Designing a minibinder for Entamoeba ribosomal protein S7

The target is the 40S ribosomal protein S7 from Entamoeba.

Target sequence: MSGKMTAAKSAARAQVSTEVVVKKPGFDAYSKLVKEAVAGIPELKGVKVISAKKITISKDKKATVIFIPLRMMRICRASFEKVIEALEKKLNGPVFIIGKRVVAHTKKVGQSGKTDYKPRSRTSKAVHEAYLNEMLYPIEVAGQRVHVALAHKKVTNSKTVFVAVDDAKLKNTVKAKLPIYSAVYKNITGEKVKFAFPVVA

Starting binder sequence: QRVTTDEWRFGDGPPEPVTFIEHPGGDMELIVNLRDRNGRPWVIQVTRERGPDDDDEEEDEEDLRRMRRIMRRQVRDFLYNYAN

Co-folded model of the target and the binder:
């Protein structure tokens, strides 16, 4: 038993890096899990899942972003509260349903020298704004503030999106979700944004 | 504290109202109130704070004018990048 390890034992112990095979939950594996969850919800009959992302918010907290064809957002929104509640139960965490969009890239046409035509709905700005609104649905954006801070030749930028919530019970629920919105938005757009309630007076 | 209002043109657009606030102690604030394409408030705020690492220097009027130009440039540059 130990004989197979005598001479190699001290060398193997010095050289045994049991590289624990890091189990990466692959995008395909997680997307399959999400597809199963969606298939189990009658209100989502006919809805296709293009992809899903698992977003780690903290050590044990995760959010799920589900990308579906944009045309199918109506189906999800018909019974939105039921759908989200069911998905959050099945996936054990916050769930966001977003219609997949593609940013148009003029560079693929080459540098042909034309003033590049880019549909307004396909610019990076337009796609990011659409994702912002869909992530927050049914909550509406009340406004935005960009803060540029100058200190010692250092320039820092931060952006705050203000969300409109007039129901006091809902406001407490949304308050707990504000960091979650920031993490999700950063993941899907790359923009760092804080979410807050509007300051009165 | 000193509040000054003005109108500045950023790029090709119409003149936009701006508010400068000069606080006791030398901190400065520039506020530009805009609207996004959906008509919602879209505020750009630029601040300059004199931190503990700043030299203990008095700023004369020329220094303040220079700082106002720097702060205006931050708004202009942000709006240019935002449009792209």
């Amino acid at each position: 038993m130990s004989g197979k390890m005598t001479a190699a034992k001290s060398a193997a112990r010095a050289q045994v890096s049991t590289e624990v095979v890091v189990k990466k939950p692959g995008f395909d594996a997680y997307s399959k899990l999400v597809k199963e969850a969606v298939a189990g919800i009658p209100e989502l009959k006919g809805v296709k899942v293009i992809s899903a992302k698992k977003i780690t918010i903290s050590k044990d907290k995760k959010a799920t972003v589900i990308f579906i064809p944009l045309r199918m957002m109506r189906i999800c929104r018909a019974s939105f509260e039921k759908v989200i509640e069911a998905l959050e139960k099945k996936l054990n965490g916050p769930v966001f349903i977003i219609g997949k969009r593609v940013v148009a890239h003029t560079k693929k046409v080459g540098q042909s020298g034309k003033t590049d035509y880019k549909p307004r709905s396909r610019t990076s700005k337009a796609v990011h704004e659409a994702y912002l609104n869909e992530m927050l649905y049914p909550i509406e954006v009340a406004g935005q503030r960009v803060h540029v801070a100058l200190a010692h030749k250092k320039v820092t930028n931060s952006k705050t999106v203000f969300v409109a919530v007039d129901d006091a019970k809902l406001k407490n629920t949304v308050k707990a979700k504000l960091p979650i919105y920031s993490a999700v938005y950063k993941n899907i757009t790359g923009e760092k944004v804080k979410f807050a309630f509007p300051v009165v007076a | 504290q000193r509040v000054t209002t003005d109108e500045w043109r950023f790029g090709d657009g119409p003149p936009e109202p701006v508010t400068f606030i000069e606080h006791p102690g030398g901190d400065m604030e520039l506020i530009v109130n805009l609207r996004d394409r959906n008509g919602r408030p879209w505020v750009i705020q630029v601040t300059r704070e004199r931190g503990p690492d700043d030299d203990d220097e008095e700023e004369d009027e020329e220094d303040l004018r220079r700082m106002r130009r720097i702060m205006r440039r931050q708004v202009r540059d942000f709006l240019y990048n935002y449009a792209n």

Every structure and every change in binding described here is a computer prediction, not a measurement.

Problem: The starting binder is our first template, the design a mutant is built on and compared with. What does Q45S/R48I, in its fourth strand, do?

Solution: Predicted binding is far weaker, so the template stays. Binder Gln45 hydrogen-bonds to target Arg145, rests against His147 and pairs its backbone with Val146 and Val148. Serine keeps only the backbone bond to Val146. Binder Ile48 retains arginine's contact with target Leu150 and adds Val148, so the shortened side chain at 45 is the likelier cause, though neither swap is tested alone.

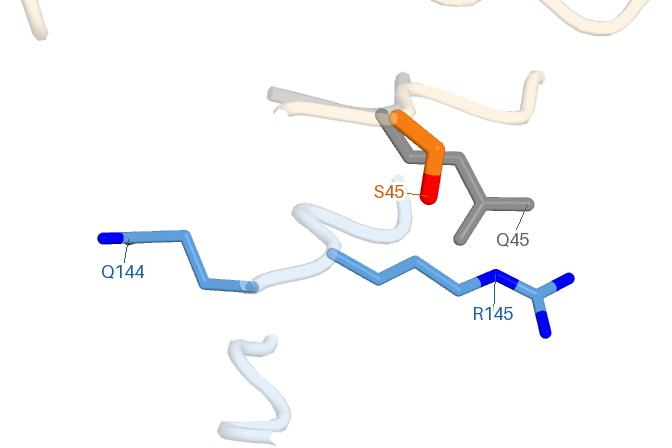
Q45S near target Gln144 and Arg145, with the old binder laid onto the new pose, the old side chain gray, the new one orange and target residues blue. Here and below, any dashes link polar atoms that lie close in one sampled model; a bond that most other predictions lack is treated as absent in the text.

Problem: How does F20L/R40I, in the second and fourth strands, fare?

Solution: It is predicted to bind better and becomes the template. Binder position 20 makes no lasting contact with either side chain. Binder Arg40 forms a salt bridge with target Glu140 and both touches and hydrogen-bonds to Val141, whereas Ile40 lies against Gly143. Binder Arg37 also loses its salt bridge to target Glu129. A compact nonpolar group may suit the exposed backbone around a glycine, although Leu20 could contribute through the fold.

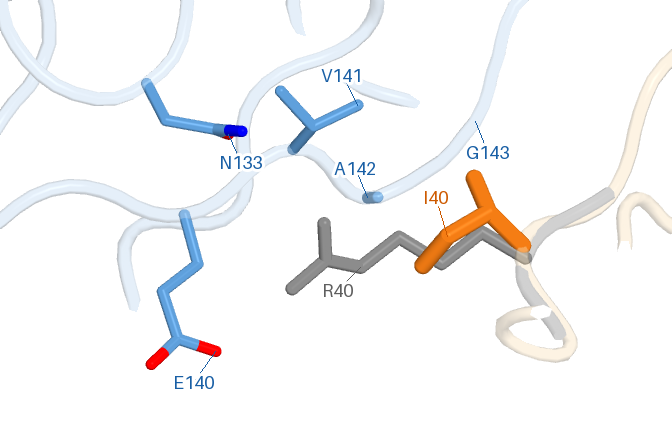
R40I beside target Asn133 and Glu140 through Gly143.

Problem: What follows from M67W/F78H, both in the binder's helix?

Solution: Computed binding is about level, and the template stands. Tryptophan settles against target Leu150, which methionine only grazes, and histidine preserves phenylalanine's contact with target Val146. Meanwhile binder Trp42 loses target Lys159, so gains and losses may cancel.

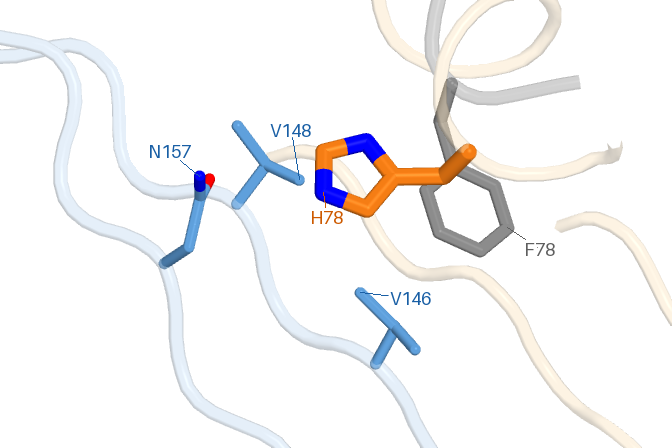
F78H with target Val146, Val148 and Asn157.

Problem: W42L/Q74M alters both the fourth strand and the helix. What happens?

Solution: Predicted affinity hardly moves, and neither swap is kept. Binder Trp42 spans target Gln144, Val146 and Lys159, while the smaller leucine reaches only Gln144. Binder Met74 keeps glutamine's contacts with target Val148 and Leu150 and adds Val155, perhaps making up the lost nonpolar coverage.

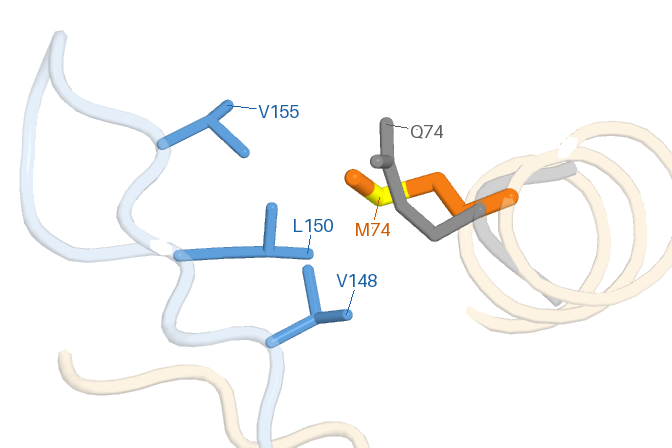
Q74M among target Val148, Leu150 and Val155.

Problem: R37Y/E49Q removes a charge from a loop and another from the fourth strand. What is the effect?

Solution: The mutant is predicted to bind about as well as the template, which stays. Tyrosine ends the close approach of binder Arg37 to the likewise positive target Arg120, but finds no stable partner. Binder position 49 bonds to target Leu150 through its backbone, which glutamine supplies just as glutamate does.

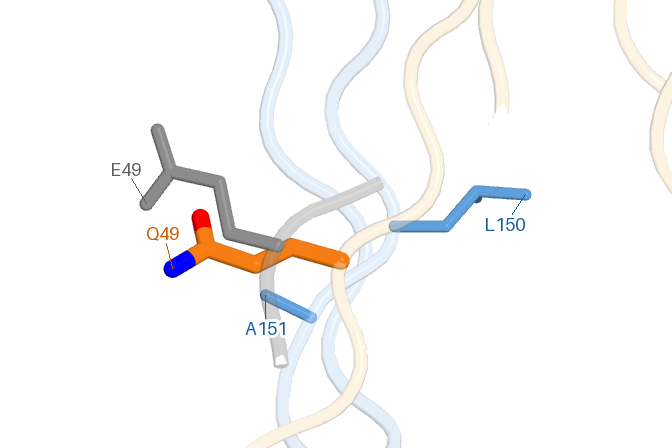
E49Q next to target Leu150 and Ala151.

Problem: And E49D/P52L, in the fourth strand and the loop beyond it?

Solution: Computed binding is again similar, so the template is unchanged. Binder Asp49 keeps the backbone bond to target Leu150. Leucine gives up the contact between binder Pro52 and target His152, which therefore seems dispensable.

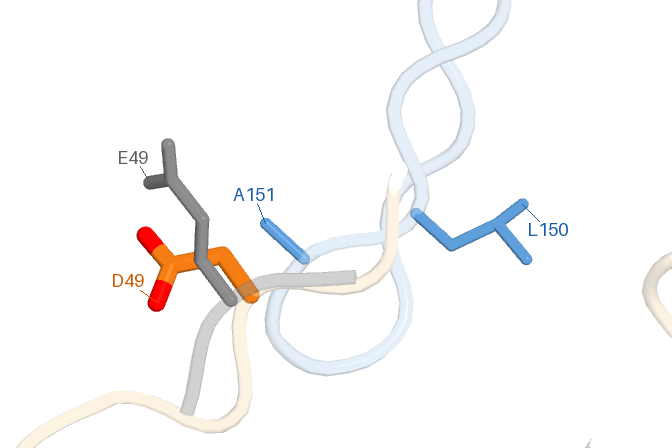
E49D next to target Leu150 and Ala151.

Problem: P14E/Q45E puts glutamates in a loop and the fourth strand. How does the prediction respond?

Solution: Expected affinity stays about the same, and the swaps are set aside. Binder position 14 has no regular partner before or after. Binder Glu45 turns the hydrogen bond with target Arg145 into a salt bridge, keeping the His147 contact and both backbone bonds. Glutamate has glutamine's reach, which may matter more here than charge.

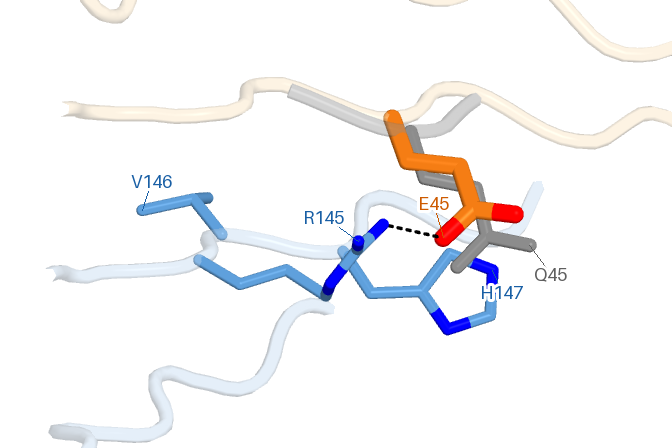
Q45E facing target Arg145, Val146 and His147.

Problem: What about I40R/I44L, both in the fourth strand?

Solution: Computed binding goes down, and the template keeps both isoleucines. Binder Arg40 leaves target Gly143 and returns to Val141, without its earlier salt bridge. Binder Leu44 sits more closely on target Val146, but binder Trp42 and Gln74 lose target Lys159 and Val148, respectively. Together with F20L/R40I, this suggests a preference for isoleucine at 40.

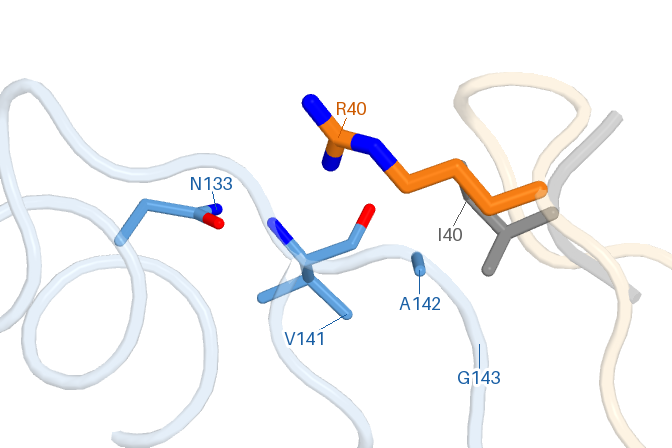
I40R with target Asn133, Val141, Ala142 and Gly143.

Problem: What comes of T47V/A83E, in the fourth strand and the binder's tail?

Solution: The pair is expected to reduce affinity and is dropped. Valine resembles threonine without the hydroxyl, so it still touches target His147 but cannot hydrogen-bond to it. Yet binder Glu83 gains a salt bridge to target Lys125, and binder Tyr82 a hydrogen bond to target Glu129. With contacts mostly gained, the decline has no clear explanation.

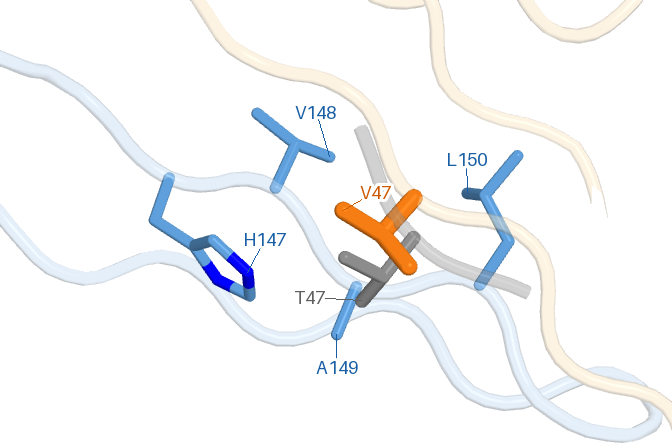
T47V opposite target His147 through Leu150.

Problem: R66L/L79R exchanges an arginine and a leucine within the helix. What results?

Solution: Predicted binding is far stronger, and this mutant becomes the template. Binder Leu66 meets target Leu150, where Arg66 has no lasting contact, while position 79 has none either way. Binder Ile70 now lies on target Val148 and Leu150, which binder Val46 gives up. Binder Asn81 reaches target Lys125, and binder Val43 leaves target Arg145. The helix appears to settle over the target's nonpolar patch, though either swap could drive that shift.

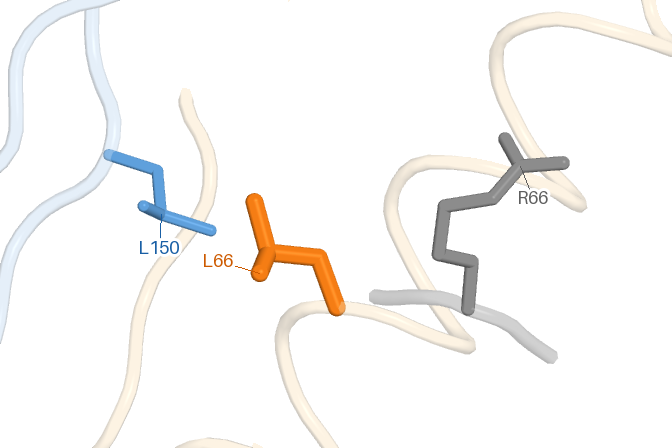
R66L near target Leu150, with the old binder laid onto the new pose.

Problem: How does I44Y/E59K, in the fourth strand and the helix, compare?

Solution: There is little change in computed binding, and the template stays. Tyrosine leans on target Val146, which isoleucine only brushes, while lysine loses glutamate's faint contact with target Lys153. Binder Glu49 gains target Ala151 as binder Gln74 loses target Val148, apparently an even trade.

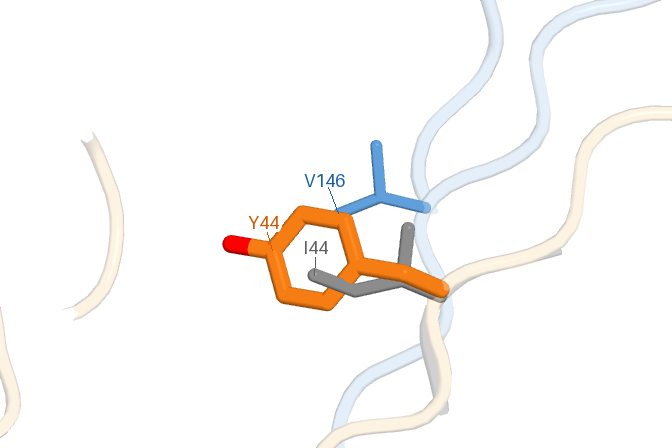
I44Y beside target Val146.

Problem: What does T47M/A83Q do in the fourth strand and tail?

Solution: Predicted binding holds steady, and neither swap is adopted. Methionine loses the hydrogen bond to target His147 but keeps the packing and backbone pairing, and binder Gln45 now bonds to that histidine. Binder Gln83, like alanine, has no stable partner. Threonine's hydroxyl seems unnecessary in this template.

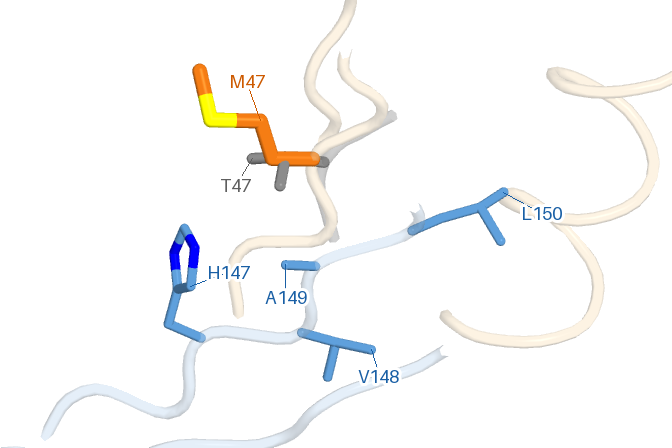
T47M opposite target His147 through Leu150.

Problem: Suppose the fourth strand carries I44L/T47R. What then?

Solution: Modelled affinity is much the same, leaving the template in place. Leucine again moves onto target Val146. Arginine lies against target His147 without threonine's hydrogen bond, and binder Gln45 supplies one instead. That Leu44 is tolerated here points toward Arg40 in the earlier I40R/I44L result, although the templates differ.

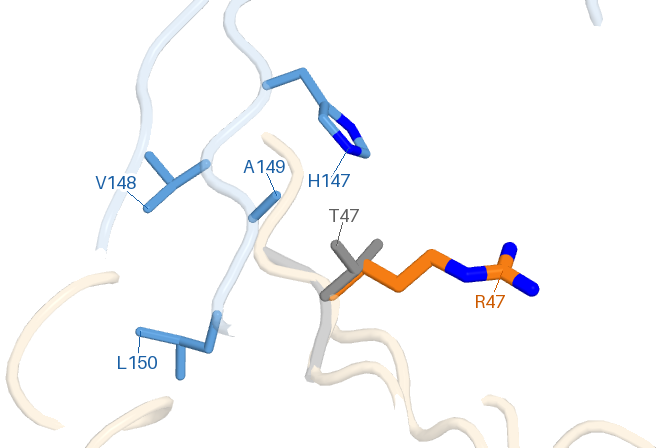
T47R with target His147 through Leu150.

Problem: T47I/A83Q pairs a branched nonpolar strand residue with glutamine in the tail. How does it fare?

Solution: It is predicted to bind about equally well and is not retained. Isoleucine touches target His147 without hydrogen-bonding to it, and binder Gln83 stays free. Binder Glu62 gains a salt bridge to target Lys153, while binder Glu49 and Ile70 lose their holds on target Leu150. Since isoleucine resembles valine, the T47V/A83E decline may reflect Glu83 or the older template.

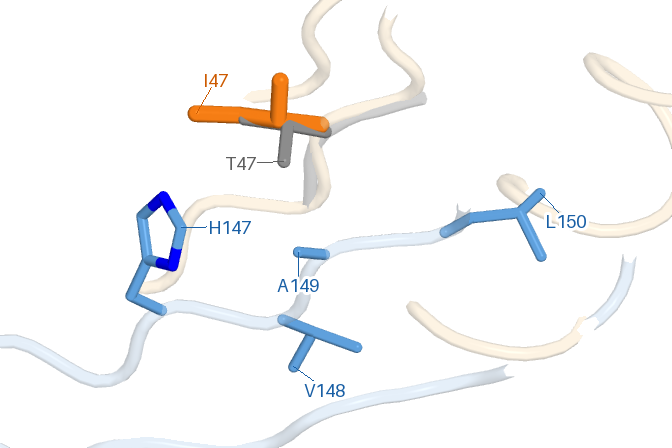
T47I alongside target His147 through Leu150.

Problem: What is the effect of D36I/Y80L, in the third strand and the helix?

Solution: Predicted binding is weaker, so both swaps are discarded. Isoleucine removes a negative charge near target Glu129 but scarcely reaches that residue. Leucine loses the contact of binder Tyr80 with target Arg120. Aromatic rings pack well against arginine, so that loss is a plausible cause, though binder Pro41 also slips off target Ala142.

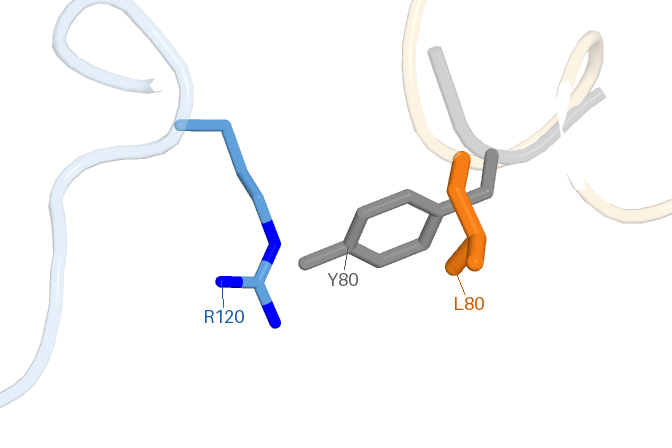
Y80L near target Arg120.

Problem: How does the fourth strand take W42Q/T47Y?

Solution: The mutant is predicted to bind worse, and the template stays. Glutamine keeps only target Gln144, losing Val146 and Lys159, while tyrosine rests on His147 without a hydrogen bond. Binder Ile40 and Pro41 also lose their packing around target Ala142 and Gly143. Leucine at 42 sheds the same contacts as glutamine with no net cost in its mutant, so polarity, the loosened neighbours or the bulky tyrosine may make the difference.

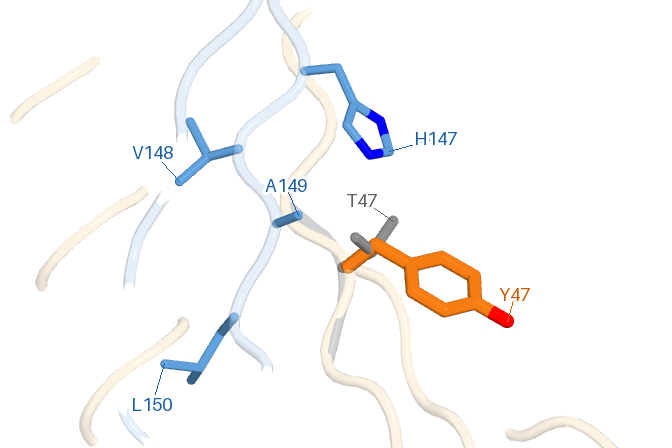
T47Y opposite target His147 through Leu150.

Problem: Q45E/T47S changes two neighbours on one face of that strand. What should we expect?

Solution: Computed binding is essentially unchanged, as is the template. Glutamate again forms a salt bridge with target Arg145. Serine keeps the hydrogen bond to target His147 but, lacking threonine's methyl, loses the packing. Backbone pairing survives at both positions, which may explain the tolerance.

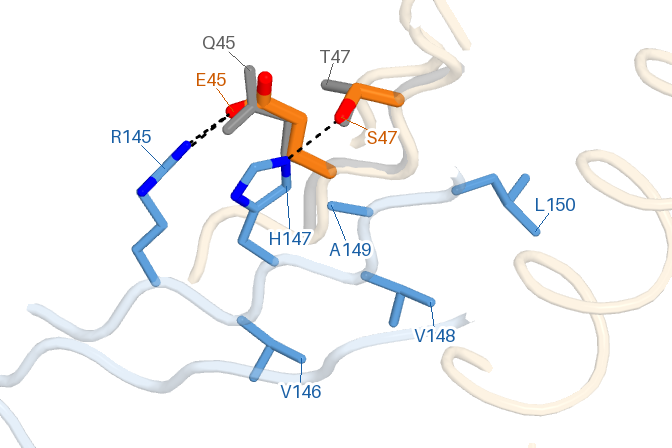
Q45E/T47S along target Arg145 through Leu150.

Problem: What does P41H/L66K, in the fourth strand and the helix, bring?

Solution: Expected affinity is about the same, and the swaps are not kept. Histidine preserves the backbone bond to target Gln144 but loses proline's packing against Ala142 and Gly143. Lysine still touches target Leu150, presumably through its hydrocarbon stem. The large predicted gain from R66L/L79R is therefore unlikely to come simply from removing a positive charge at 66.

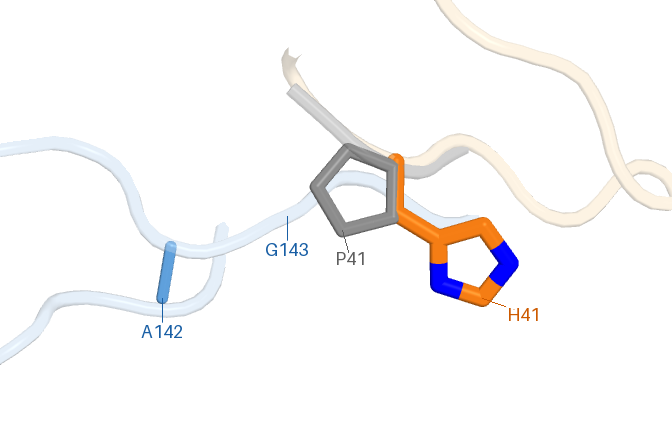
P41H beside target Ala142 and Gly143.

The best design overall carries F20L/R40I/R66L/L79R. It is predicted to bind far better than the start, with a confidently modelled interface.

Final binder sequence: QRVTTDEWRFGDGPPEPVTLIEHPGGDMELIVNLRDRNGIPWVIQVTRERGPDDDDEEEDEEDLRLMRRIMRRQVRDFRYNYAN

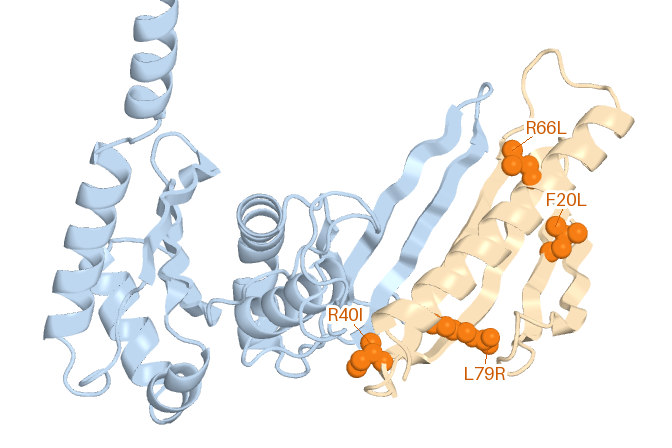
The whole final complex, with the target pale blue, the binder pale orange and side chains that differ from the start as orange spheres.

The predictions favor a binder strand, here positions 41 to 49, that pairs its backbone with target Gln144, Val146, Val148 and Leu150. On that strand they favor isoleucine over arginine at 40, against target Gly143, and glutamine or glutamate at 45, long enough to reach target Arg145 and His147. Binder position 42 appears to suit a nonpolar residue, with tryptophan covering the most surface. Binder positions 47 and 49 accept several side chains, probably because their backbones do much of the work.

They also favor a helix that covers target Val148 and Leu150 with the hydrocarbon portions of binder residues 66, 70 and 74, and places Tyr80 against target Arg120. Leu66 and Arg79 are best kept together, since the gain belongs to the pair. The swaps to avoid, each suspected only from a double mutant, are serine at 45, arginine at 40, glutamine at 42 and leucine at 80, along with the T47V/A83E combination. Extra salt bridges are a poor bet here, as no mutant that adds one is predicted to bind better.